# A nanobody against a catalase immune-responsive domain

The starting design is a 123-residue nanobody set against a mostly helical face of a catalase immune-responsive domain-containing protein from leotiomyceta. All structures and binding effects here are computed, not measured in a laboratory.

Target: MSPQARENTCHNTAKYLNFVQFPEIQTDYLAQIYNISPDYAQGVFDRLREQKFTMEEIKAKAEDAHTWYREKKFLSSDDSN

Starting design: QVQLQESGGGLVQPGGSLRLSCAASGDFDSIVIVGWYRQAPGHQRELVAVKLMDPLAGYTESVKGRFTISRDNARKMVYLQMNSLKPEDTAVYYCNAARPDDDDDSDELVQYWGQGTQVTVSS

Modelled complex:
Amino acid sequence: MSPQARENTCHNTAKYLNFVQFPEIQTDYLAQIYNISPDYAQGVFDRLREQKFTMEEIKAKAEDAHTWYREKKFLSSDDSN
Amino acid sequence: QVQLQESGGGLVQPGGSLRLSCAASGDFDSIVIVGWYRQAPGHQRELVAVKLMDPLAGYTESVKGRFTISRDNARKMVYLQMNSLKPEDTAVYYCNAARPDDDDDSDELVQYWGQGTQVTVSS
Repeated sequence: MSPQARENTCHNTAKYLNFVQFPEIQTDYLAQIYNISPDYAQGVFDRLREQKFTMEEIKAKAEDAHTWYREKKFLSSDDSN
Repeated sequence: QVQLQESGGGLVQPGGSLRLSCAASGDFDSIVIVGWYRQAPGHQRELVAVKLMDPLAGYTESVKGRFTISRDNARKMVYLQMNSLKPEDTAVYYCNAARPDDDDDSDELVQYWGQGTQVTVSS
């Protein structure tokens, strides 16, 4: 991913999370991003208007959410139509 | 432009279930955030559930494990499955959708709201 494409992706995601404005929802979303790419999660976190939580909290939540994300992804990709 | 219309509200006993539906018309594919809010008399409208990307969703603490938001792009529908309903869930429920502004440099999102559907949980 080019530096410009990475910047645009992190900026757009942070824009959506800043709009939501609820720390719990922001951490739930970032935790799931963290399980995909910790670097992406860090980039989005750095671009939040307010960091009302820490990356350590995001990591902890990511470990708790790991099984959920994997199971949900499996169900979503089961489009055998 | 997007128009939203809720349905599925009604009177239900505590412990019961309801499924709210939100039918979208117009350019639903441009919508990046969908959500459900609720407002009880004398209270501010509060976020109940939001869905930013598949499979990711967020919920206010009081409904976690009981409510599930979902989005069907093919049918242009947003749903809220509400289980184990409690009297404190009584409110008007609003469907919400948001898309990026046409100006790519804007930090603002364009929001759309439904008219609301009443949910009443009472014995």

Numbering runs sequentially along each chain, not by an antibody scheme. The binder's CDR1 and CDR3 gather around target K15, Y16 and F19, while CDR2 rests on target Y29 and Q32. In the framework, L47 lies against target F22, and K64 forms salt bridges with target E24 and D28.

Every edit is to the binder. Each trial modifies the best design so far, called the reference, and is compared with it.

## Trial 1: Y59→R and E108→L

Y59 in CDR2 grazes target E24 and I25, and E108 in CDR3 grazes target K15. If these edits go ahead, the reference is predicted to remain the better binder. The variant has no reliable pose, so its contacts offer no explanation.

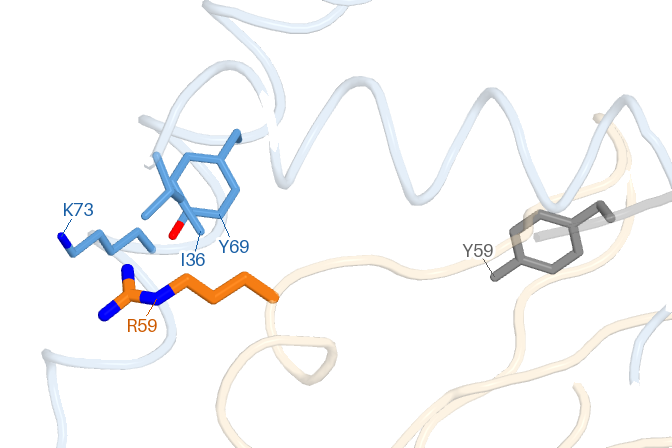
Y59→R overlaid on the earlier pose near target I36, Y69 and K73, with the old side chain gray, the new one orange and target residues blue. Here and below, any dashes link polar atoms that lie close in one sampled model; the text goes by what most predictions agree on, which may be fewer bonds.

## Trial 2: L52→T, L56→N and P100→T

In CDR2, L52 rests on target Y29, and L56 on Y29 and Q32. P100 in CDR3 skims target Y16. Together the edits weaken predicted binding, and the starting design stays. The pose is again uncertain, though smaller polar residues may cover Y29 less well than the leucines.

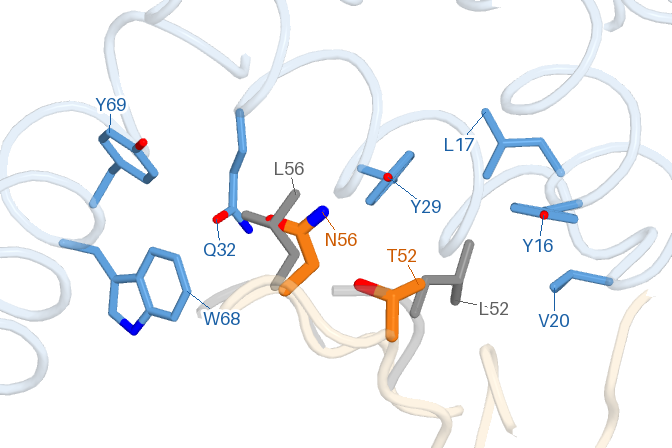
L56→N and L52→T overlaid on the earlier pose near target Y16, Y29 and Q32.

## Trial 3: L56→W and P100→E

L56 lies against target Y29 and Q32, and P100 just reaches target Y16. Modelled engagement of the target intensifies, and this variant becomes the reference.

The pose shifts. W56 spreads over target I25, D28 and Y29, while E100 forms a salt bridge with target K15 and a hydrogen bond with Y16. Both the broad ring and the complementary charge plausibly help, but their shares cannot be separated.

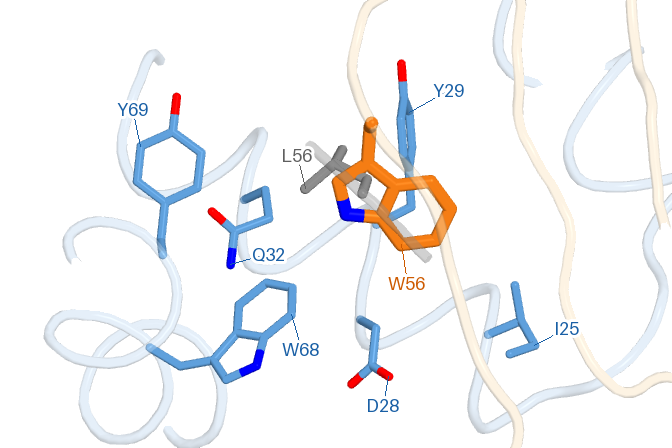
L56→W among target I25, D28, Y29 and Q32.

## Trial 4: V32→T, D54→I and W56→A

V32 in CDR1 touches target Y16, D54 in CDR2 has no steady partner, and W56 covers target I25, D28 and Y29. With these edits, the binder is expected to hold the target more loosely, so the reference stands.

In a shifted pose, T32 still touches Y16, and I54 meets target Y29 and I33. A56 offers only a backbone hydrogen bond to Y29, and binder L109 leaves target K15. Losing the large ring may outweigh the new packing.

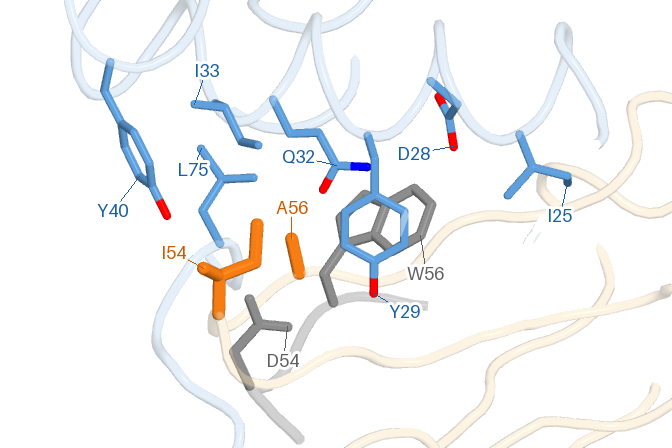
W56→A and D54→I near target I25, D28, Y29 and I33.

## Trial 5: W56→L and E100→D

W56 spans target I25, D28 and Y29, and E100 bonds with target K15 and Y16. In predicted binding, the variant is impaired and is set aside.

The pose moves, and D100 keeps its bonds. L56 meets target Y29, Q32 and I36, and binder L52 reaches target L17. Both leucines make backbone hydrogen bonds to Y29. These gains may not replace tryptophan's cover of I25 and D28.

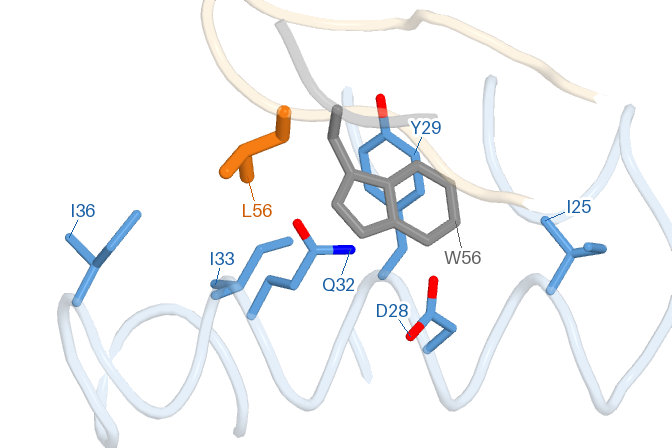
W56→L near target I25, D28, Y29, Q32 and I36.

## Trial 6: D54→N, E100→D and S106→D

D54 lacks a steady contact, E100 bonds with target K15 and Y16, and S106 in CDR3 brushes K15. If the edits are made, the reference is expected to keep its lead.

N54 still has no partner, D100 preserves the bonds, and D106 adds a backbone hydrogen bond to K15. The contacts do not explain the decline.

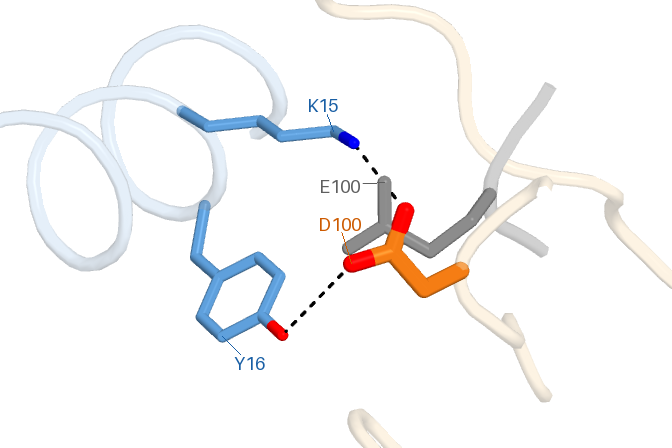
E100→D beside target K15 and Y16.

## Trial 7: K51→M, N96→D and D104→P

K51 in CDR2 and D104 in CDR3 have no steady target contact, and N96 in CDR3 grazes target F19. The edits improve predicted binding, and all are carried forward.

Their contacts are essentially unchanged. An effect on loop shape or charge balance is possible, but no single edit can be credited.

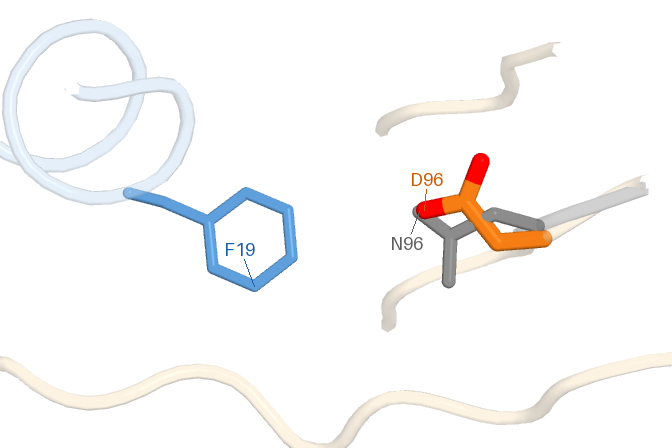
N96→D beside target F19.

## Trial 8: M53→P

M53 in CDR2 leans on target Y16. Computed engagement of the target strengthens with proline, and the variant becomes the reference.

P53 keeps that contact, and neighboring D54 now nestles against target Y29. Proline restricts the backbone, so it probably holds CDR2 in a shape that suits both tyrosines.

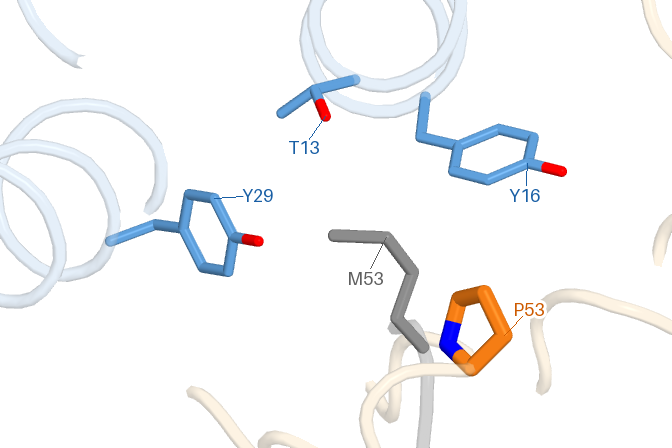
M53→P near target T13, Y16 and Y29.

## Trial 9: A98→D

A98 in CDR3 sits against target F19. Once aspartate is in place, the binder is predicted to bind more loosely, and the edit is dropped.

D98 still touches F19, but binder I33 loses that ring and binder L109 loses target K15. A carboxylate is costly to bury against phenylalanine and probably unsettles the surrounding packing.

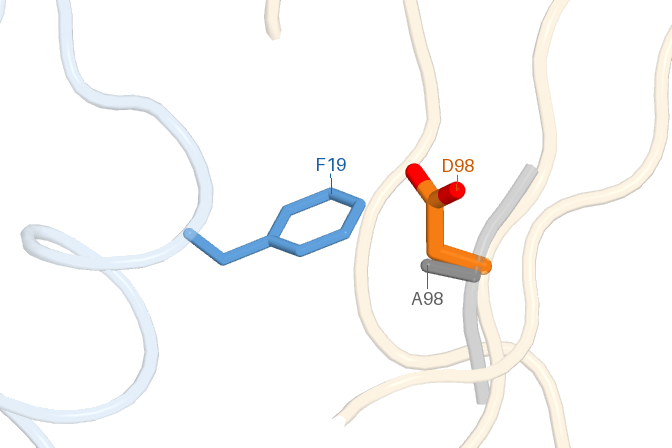
A98→D against target F19.

## Trial 10: M51→K and E100→D

M51 has no steady target contact, and E100 bonds with target K15 and Y16. In computed binding, the variant is severely impaired, so the reference stays.

K51 finds no partner, D100 retains its bonds, and binder L52 and S106 even gain contacts. The interface does not account for the loss, which could come from either edit or both.

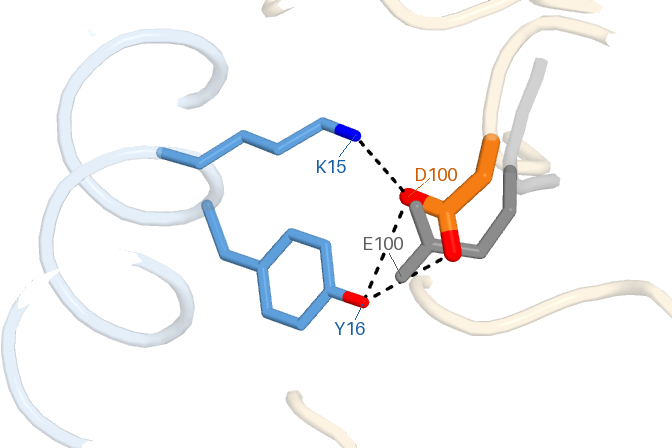
E100→D next to target K15 and Y16.

## Trial 11: L109→G

L109 in CDR3 lies across target K15, Y16 and F19. If this edit goes ahead, the reference is predicted to be by far the better binder.

G109 hardly reaches F19. Binder A98 and Q111 also lose F19, and binder D107 loses its hydrogen bond to target H11. New packing between binder V50 and target V20 does not compensate. Leucine seems both to cover this patch and to brace CDR3.

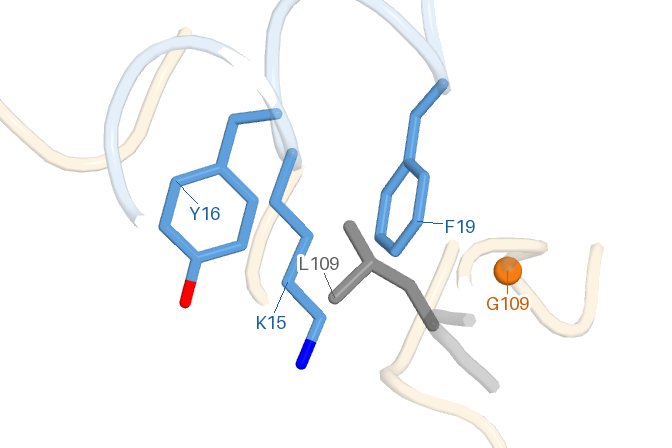
L109→G at target K15, Y16 and F19.

## Trial 12: A98→L, E100→D and D107→S

Within CDR3, A98 touches target F19, E100 bonds with target K15 and Y16, and D107 hydrogen-bonds to target H11. The edits greatly weaken predicted binding and are discarded.

L98 and D100 keep those contacts, while S107 switches to target R49. Binder I33 loses F19, and framework Y37 loses target F22. Crowding by leucine may contribute.

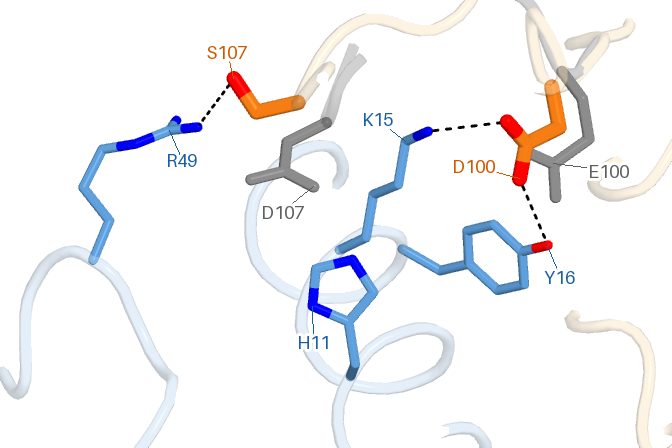
E100→D and D107→S near target H11, K15, Y16 and R49.

## Trial 13: P53→D, D54→E and A98→L

P53 rests on target Y16, D54 touches and hydrogen-bonds to target Y29, and A98 meets target F19. Modelled engagement falls sharply, leaving the reference in place.

D53 only skims Y29, E54 has no steady partner, and binder W56 slips off target I25 and D28. L98 keeps F19, but binder I33 loses it, as with every replacement of A98 tried. CDR2 distortion and crowding at F19 may both matter.

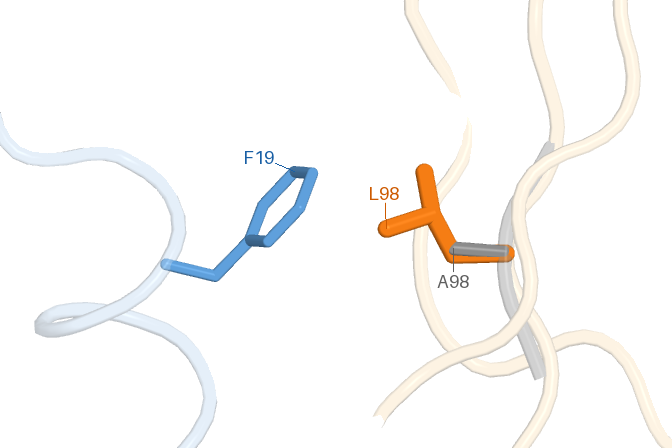
A98→L beside target F19, with the old binder overlaid on the new pose.

## Trial 14: P53→I and S106→L

P53 contacts target Y16, and S106 brushes target K15. With both replaced, the binder is expected to bind less tightly, and neither edit is kept.

I53 only grazes Y16, L106 has no steady contact, and binder D54 no longer packs against target Y29. Binder V50 gains target I25 and binder D107 gains a salt bridge with K15, yet hydrophobic bulk appears a poor substitute for proline's shape.

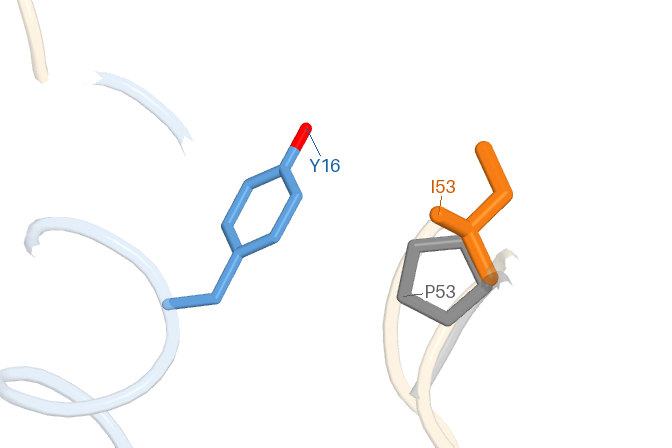
P53→I beside target Y16.

## Trial 15: L52→M, P53→Q and W56→L

L52 touches target Y29, P53 touches Y16, and W56 covers I25, D28 and Y29. In predicted binding, the variant is heavily impaired, and the reference holds.

M52 reaches widely, to target Y16, L17, V20 and Y29. However, Q53 just skims Y29, and L56 retains Y29 alone. Binder D54 loses Y29 and binder Y37 loses target F22, suggesting a poorer overall fit.

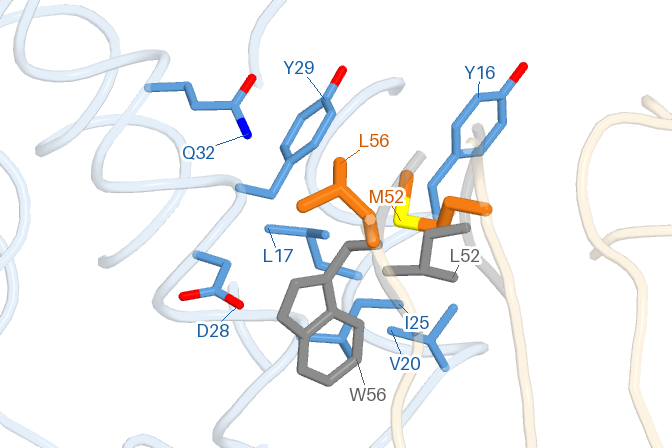
W56→L and L52→M near target Y16, V20, I25, D28 and Y29, with the old binder overlaid on the new pose.

## Trial 16: D54→Y and L109→G

D54 engages target Y29, and L109 spans target K15, Y16 and F19. If both edits go ahead, the reference is expected to stay far ahead.

Y54 merely brushes target T9 and T13, G109 grazes F19, and binder D107 again loses target H11. The glycine edit alone brings a large predicted loss, so the tyrosine's effect is unclear.

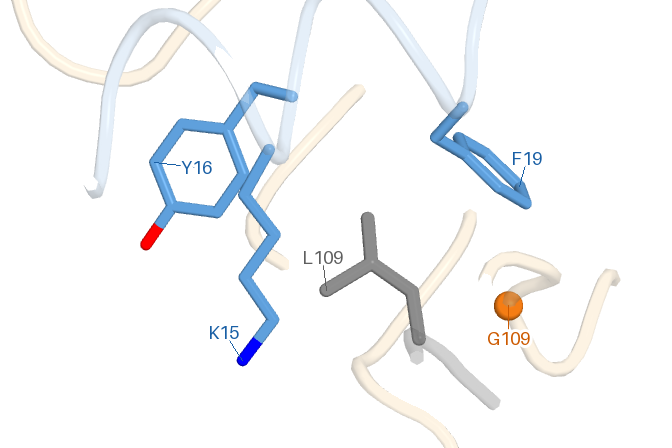
L109→G near target K15, Y16 and F19.

## Trial 17: Y59→L

Y59 lightly touches target E24, I25 and D28. The edit has essentially no effect on predicted binding, and the reference is retained.

L59 makes the same glancing contacts, although binder T60 loses a hydrogen bond to E24. The aromatic ring seems dispensable at this edge.

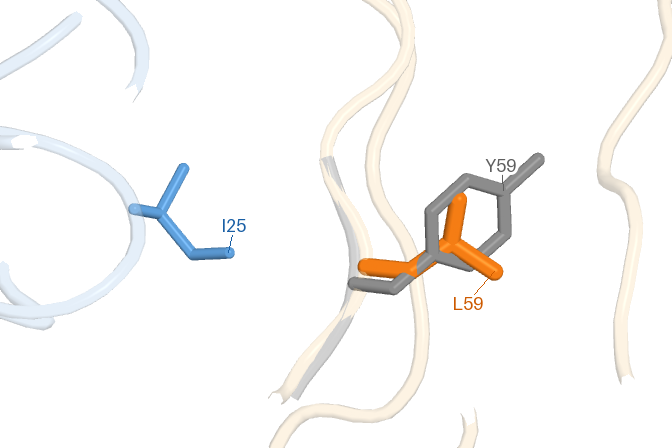
Y59→L beside target I25.

## Trial 18: D107→T and L109→I

D107 hydrogen-bonds to target H11, and L109 covers target K15, Y16 and F19. Computed engagement wanes, and the edits are not adopted.

I109 keeps the same partners, while T107 only grazes target H11, K15 and R49. The lost hydrogen bond or isoleucine's different branching could be responsible.

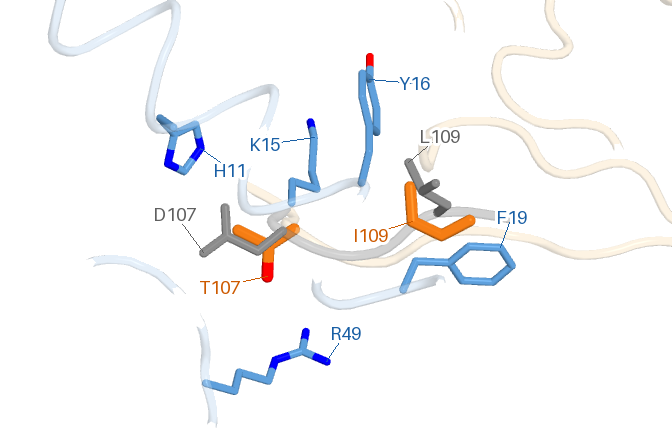
L109→I and D107→T near target H11, K15, Y16, F19 and R49.

## The final design

The best design comes from trial 8 and carries K51→M, M53→P, L56→W, N96→D, P100→E and D104→P. It is predicted to bind far better than the start, with a confidently modelled interface.

Final design: QVQLQESGGGLVQPGGSLRLSCAASGDFDSIVIVGWYRQAPGHQRELVAVMLPDPWAGYTESVKGRFTISRDNARKMVYLQMNSLKPEDTAVYYCDAAREDDDPDSDELVQYWGQGTQVTVSS

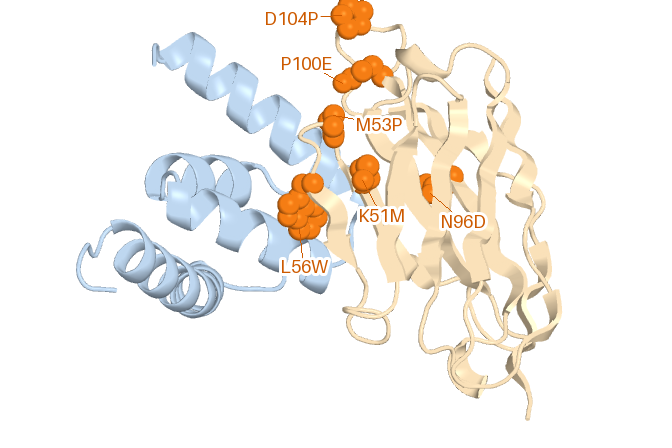
The final complex, with the target pale blue, the binder pale orange and the side chains that differ from the start as orange spheres.

## What this target wants

The predictions favor close nonpolar cover of the target's aromatic residues. Around target Y16 and F19, the binder supplies V32, I33, a small A98 and, most clearly, a substantial hydrophobic side chain at 109, best represented by leucine. Around target Y29, the favored CDR2 combines L52, a shape-setting P53, D54 and a broad W56 that extends to target I25 and D28. Framework Y37 and L47 cover target F22.

Polar partners complete the site: binder E100 for target K15 and Y16, D107 for H11, K64 for D28, and T60 and E61 for E24. Every variant with aspartate at 100 fares worse, though that edit is never tried alone. M51, D96 and P104 are favored as a group, and position 59 tolerates leucine.

The predictions argue against glycine at 109, a negative charge at 98 and replacing P53. With less certainty, they also disfavor bulk at 98, a smaller residue at 56 and losing D107. Added contacts are a poor guide when they come at the expense of this arrangement.